Client: The target is the beta subunit of an aromatic-ring-hydroxylating dioxygenase from Acetobacteraceae.

Target sequence: MSAVLEAPAPALDPALASLVIQESALLDAWKLEEWLAMYAPVCAYWVPTEWDQASPHDTVSHIYDDRRLLETRVRRFRHAMFHAQKPPSRTVRLVTNLRAGPVPNSTLCSYEVAEFRNNRHRRYVGRATHEFEADGAGGWLISRKRFDMIDCDAVLDGISIIL

Starting minibinder: MKKLKVELNDGEYAEALYGPDFVDLQRPDGFDSYFGFPFKDESEMIANALWIIILSLDVSEDSPLYVYDEDGNEVEETILEEYLEEYGVEFDN

Consultant: All structures and outcomes here come from computational prediction, and real binding may differ.

Client: What do F35L, P38Y and D92E do to the starting binder?

Consultant: This design is expected to be a much weaker binder. In the parent, F35 lies against the target's T72, R73 and R76, P38 meets its Q85, R117 and S160, and D92 forms a salt bridge with its R75. The variant has no reliable placement, so the culprit is unclear.

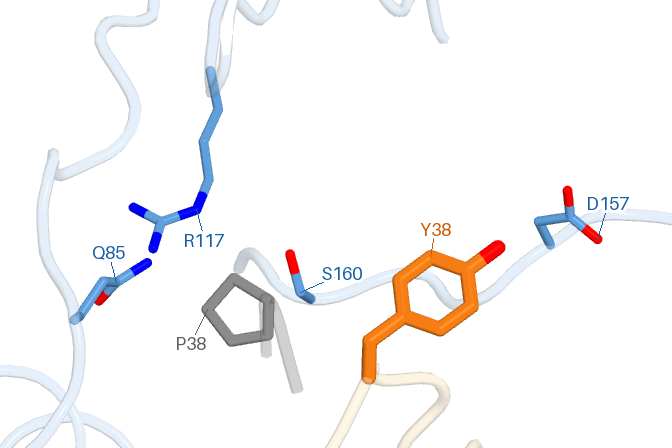
P38Y overlaid on the parent's pose near target Q85, R117 and S160, with the old side chain gray, the new one orange and target residues blue. The close-ups each come from a single predicted structure, whose polar contacts are dashed; the text follows the consensus of the predictions, so the two can differ.

Client: And R27H, Y87N and V89L?

Consultant: Again a much weaker binder is expected, with no dependable docking. Only R27 had a lasting contact, a salt bridge to the target's D66. Mostly neutral histidine may replace it poorly, but the other mutations could disturb the fold.

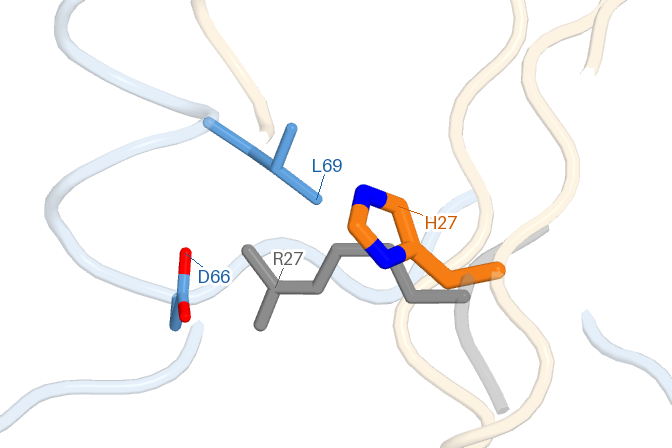
R27H beside target D66 and L69.

Client: How about F37K, F39H and E90Q?

Consultant: Expect a far weaker binder, whose position on the target is uncertain. The parent's F37 and F39 touch the target's R76 and A84 respectively, while E90 stays clear. Lysine near that arginine could be repelled, though this is an inference.

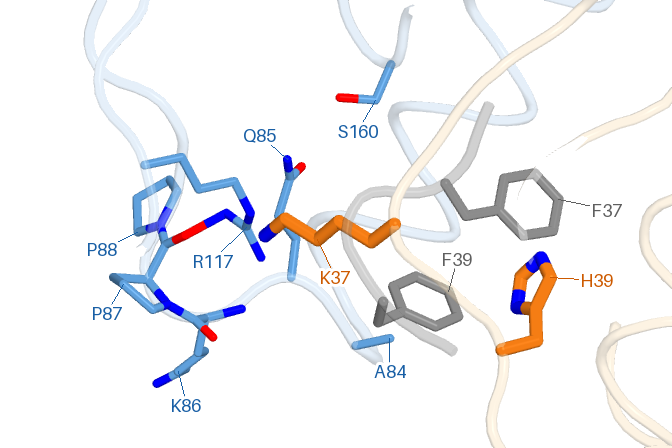
F37K and F39H overlaid on the parent's pose near target A84, Q85 and R117.

Client: What about D32N, L55H and T78I?

Consultant: Together they are expected to make a stronger binder, which becomes the parent. N32 keeps aspartate's hydrogen bonds to the backbone of target S61 and Y64. Helix residue L55 met only the target's T72; H55 keeps that backbone bond, adds another to R68, and both leans on and hydrogen-bonds to R75. Position 78 stays off the interface. Histidine is a plausible contributor, but is not isolated here.

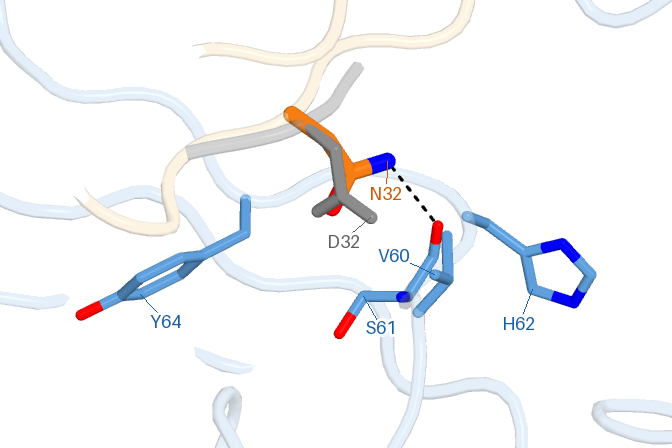
D32N with target V60, S61, H62 and Y64.

Client: Suppose it takes F39E and H55Q?

Consultant: That is expected to be a weaker binder than the parent. Q55 still hydrogen-bonds to the target's R75, but loses the ring's stacking there and the backbone bonds to R68 and T72. F39 only grazed target R76, and E39 makes no lasting contact.

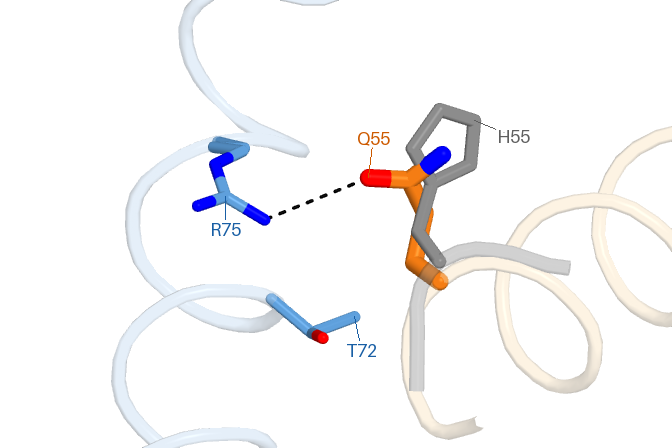
H55Q near target T72 and R75.

Client: What comes of Y34Q and W51F?

Consultant: A stronger binder is expected, and both carry forward. On the binder's contacting strand, Q34 keeps the backbone bonds to target H62 and R73, and trades tyrosine's contact with L156 for a hydrogen bond to the I159 backbone. In the helix, F51 gives up tryptophan's hydrogen bond to target H79, but still nestles among R75, R76, H79 and M81 and now reaches F82. Either mutation could be responsible.

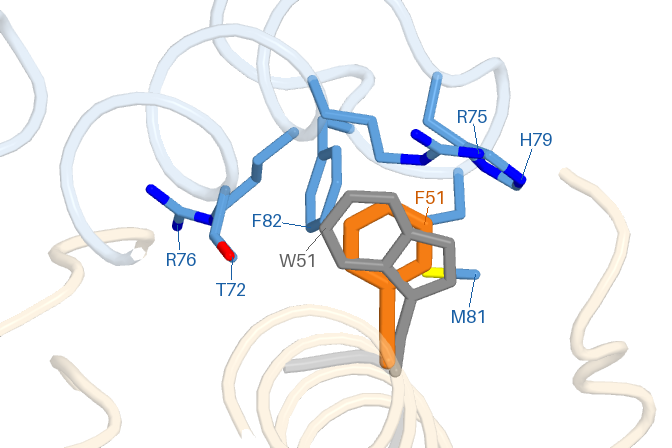
W51F among target R75, R76, H79, M81 and F82.

Client: And R27M, F31Q and E44F?

Consultant: The design is expected to be a weaker binder. M27 loses arginine's salt bridge to target D66 and its contact with L69. F31 covered the target's Y64, D65 and D66, whereas Q31 meets H57 and Y64. F44 finds target Q85, but the binder's N32 loses its backbone pairing with Y64.

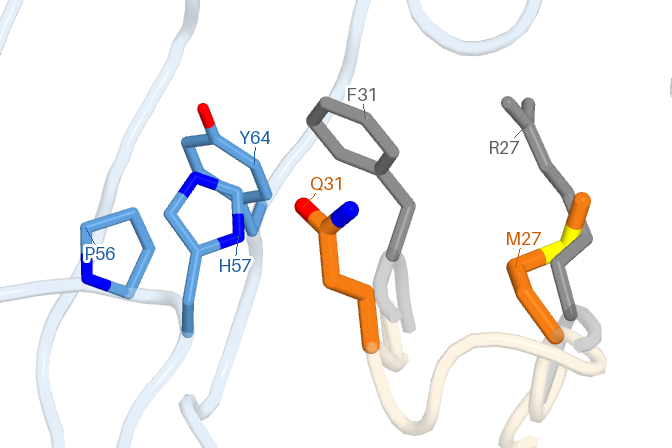
F31Q and R27M near target P56, H57 and Y64, with the parent overlaid on the new pose.

Client: How do D29S, Q34D and F37N fare?

Consultant: They are expected to give a much weaker binder, with no trustworthy bound arrangement. S29 removes a negative charge near target D66, which ought to help. But D34 shortens the side chain that reached the target's I159, and N37 removes a ring resting on its F82, H83 and A84. Either might explain the loss.

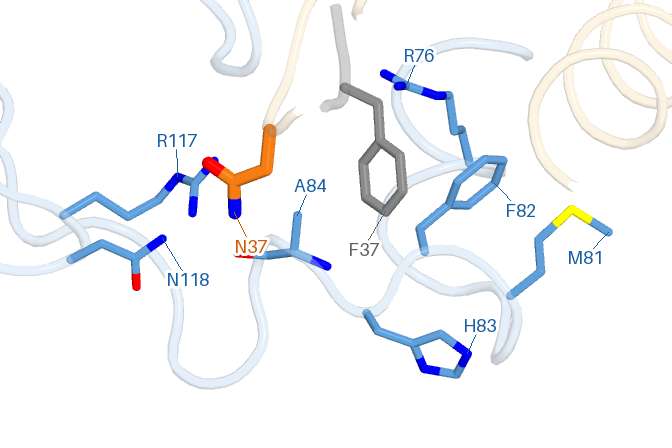
F37N overlaid on the parent's pose near target F82, H83 and A84.

Client: What about E44K alone?

Consultant: It is expected to be about as strong a binder as the parent, which stays. E44 only brushes the target's M81 and H83, and K44 has no lasting contact, so charge here seems to matter little.

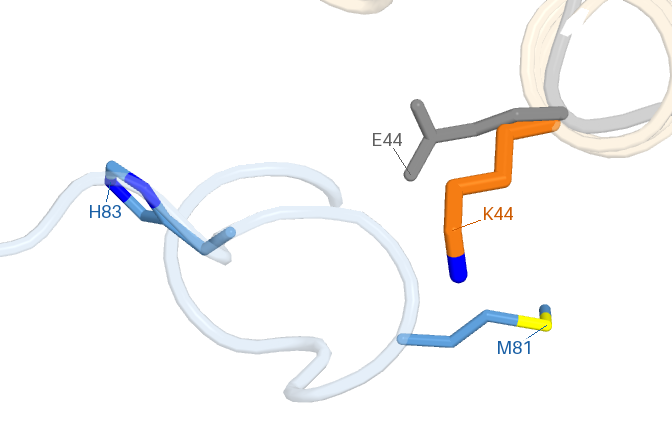
E44K near target M81 and H83.

Client: And N32Y, I52N and H55Y?

Consultant: A weaker binder is expected. Y32 spreads over the target's V60, S61 and Y64, and N52 swaps contact with T72 for a hydrogen bond to R76. However, Y55 lacks histidine's hydrogen bond to target R75, and the binder's Q34 loses its backbone pairing with H62. The new contacts apparently do not compensate.

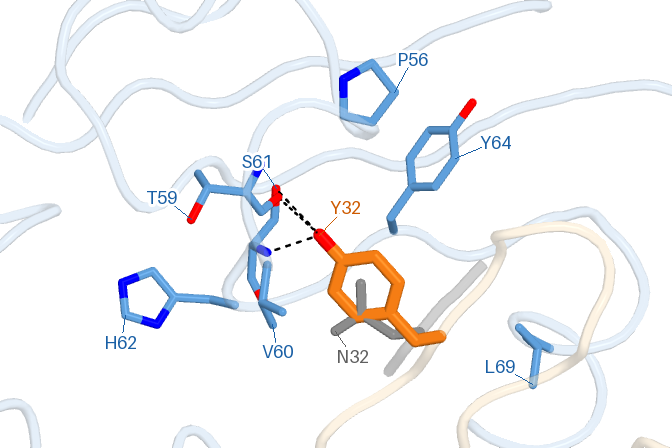
N32Y against target V60, S61 and Y64.

Client: What happens with D21S, L65I and Y87K?

Consultant: The expectation is a comparable binder, so the parent stands. S21 removes a negative charge near the target's D157 and only skims G158, suggesting that the repulsion costs little. Binder positions 65 and 87 remain off the interface.

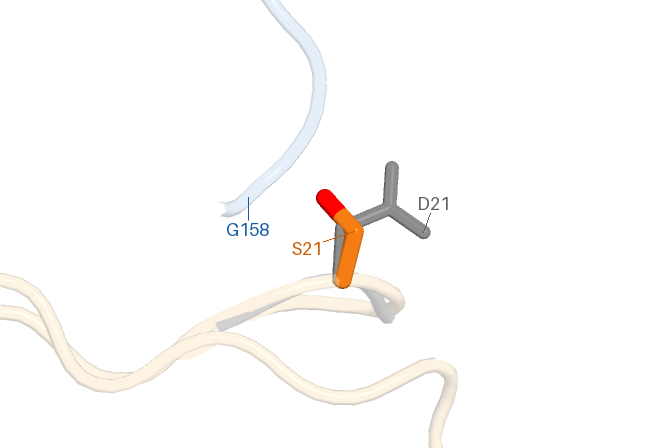
D21S beside target G158.

Client: How about D21N, R27K and F31I?

Consultant: This is expected to be neither a stronger nor a weaker binder, and is not kept. N21 also removes the charge near target D157. K27 preserves the salt bridge to D66, while I31 holds on to the target's Y64 and trades D65 and D66 for P56 and H57. N32's backbone pairing with Y64 goes here too, so that loss alone need not be costly.

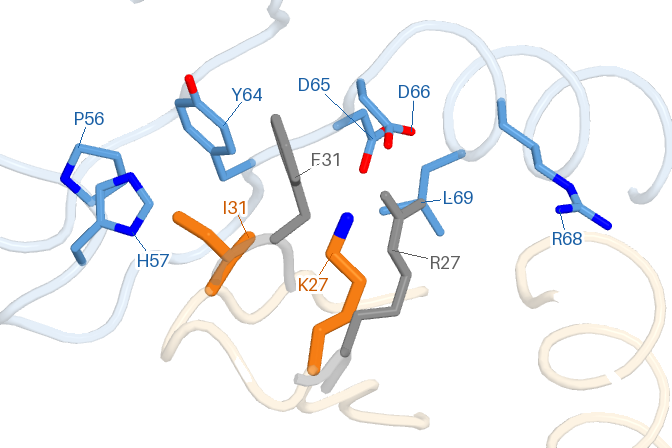
F31I and R27K near target H57, Y64 and D66.

Client: And D24H?

Consultant: It is expected to be a stronger binder and becomes the parent. On the binder's neighbouring strand, D24 scarcely reached the target's V60. H24 rests against it and hydrogen-bonds to the S61 backbone. A ring with polar nitrogens probably suits this greasy side chain beside exposed backbone.

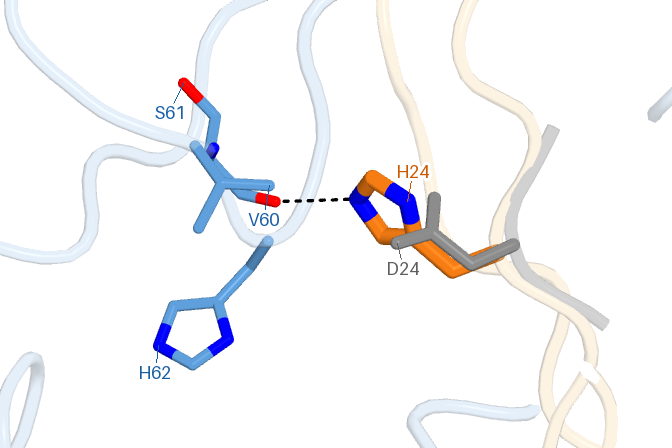
D24H with target V60, S61 and H62.

Client: What does G36Q do?

Consultant: The result is expected to be a weaker binder. G36 makes backbone hydrogen bonds with the target's R76 and I159. Q36 touches G158, I159 and S160 but loses those bonds, probably because a side chain prevents such a close approach.

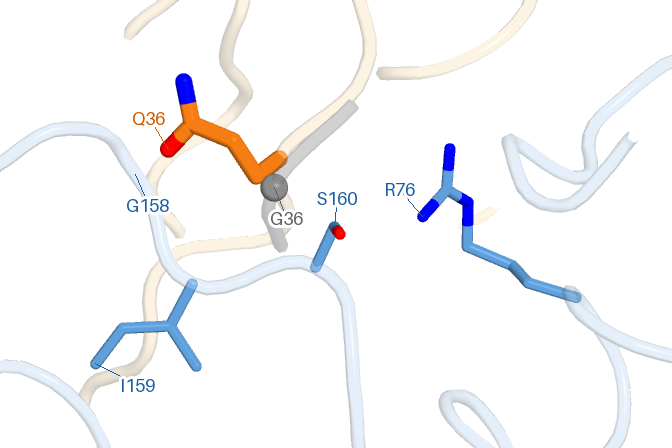
G36Q near target R76, G158, I159 and S160.

Client: And Q34L?

Consultant: Here too, expect a weaker binder. L34 keeps the backbone bonds to target H62 and R73, but has no amide to bond with the I159 backbone. The binder's G36 also loses its bond to R76. This suggests that glutamine's polar tip matters.

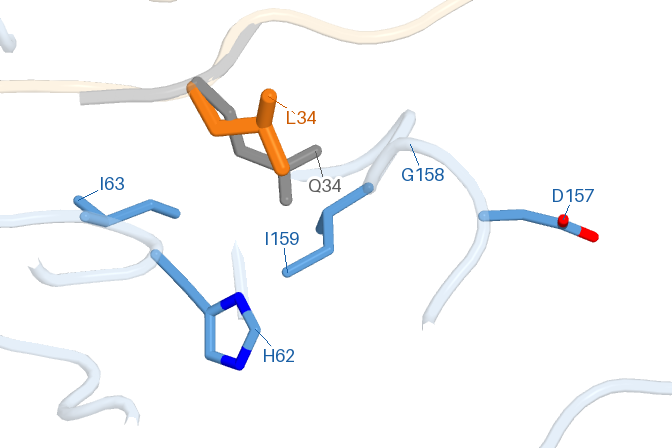
Q34L near target H62, G158 and I159.

Client: What about H55Q by itself?

Consultant: A much weaker binder is expected. Q55 keeps hydrogen bonds to the target's T72 and R75, yet loses the backbone bond to R68 and the stacking on R75. Polarity alone appears insufficient.

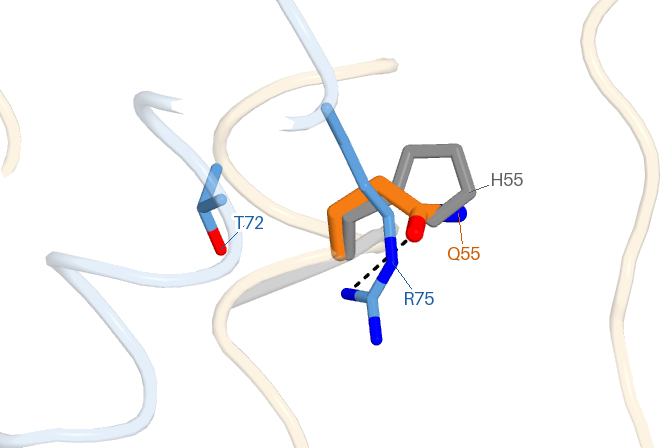
H55Q with target T72 and R75.

Client: And H55L?

Consultant: It is expected to be a weaker binder, though the drop is smaller than with glutamine. L55 lies against the target's T72 and R75 but loses histidine's hydrogen bonds. Histidine probably does well by combining close contact with hydrogen bonding.

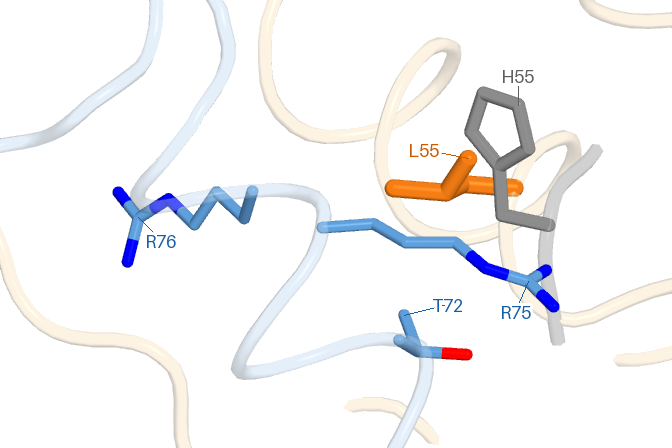
H55L near target T72, R75 and R76.

Client: How do K40Q and D58Y turn out?

Consultant: They are expected to leave an equally strong binder, give or take, and the parent stays. Position 40 has no lasting contact either way. Y58 replaces the salt bridge to target R68 with a hydrogen bond and ring contact, apparently an even trade.

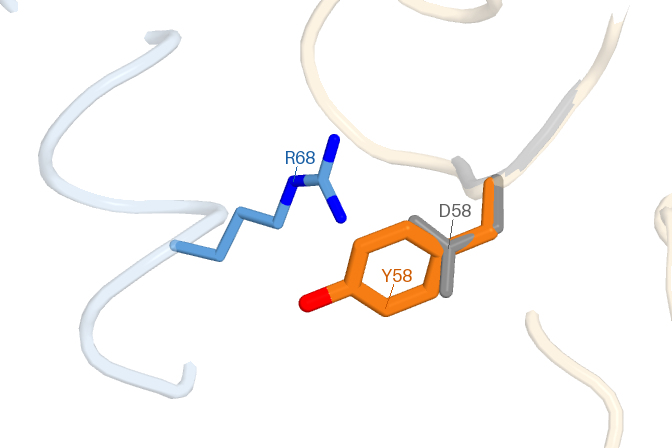
D58Y beside target R68.

Client: Which design is best overall?

Consultant: The one carrying D24H, D32N, Y34Q, W51F, L55H and T78I. It is expected to be a much stronger binder than the start, with a confidently modelled interface.

Final sequence: MKKLKVELNDGEYAEALYGPDFVHLQRPDGFNSQFGFPFKDESEMIANALFIIIHSLDVSEDSPLYVYDEDGNEVEEIILEEYLEEYGVEFDN

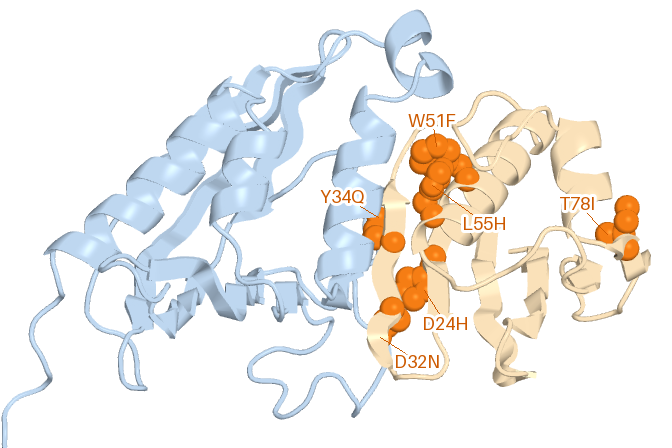
The final complex, with the target pale blue, the binder pale orange and side chains that differ from the start as orange spheres.

Client: What does this target want from a binder?

Consultant: The predictions favor a binder strand, positions 31 to 36, whose backbone pairs with the target's H62, Y64 and I159. Along it, they favor glutamine at 34 to reach the I159 backbone and glycine at 36 for a close fit. They also favor histidine at 24 against target V60 and S61, and at 55 against T72 and R75. Single mutations support these choices.

With less certainty, they favor a positive residue at 27 facing target D66, a hydrophobic one at 31 over Y64, and aromatic rings at 35, 37 and 51 along the target's stretch from T72 to F82. Positions 21, 44 and 58 appear tolerant. They argue against a bulky side chain at 36, leucine at 34, glutamine or leucine at 55, and, tentatively, polar replacements for F37.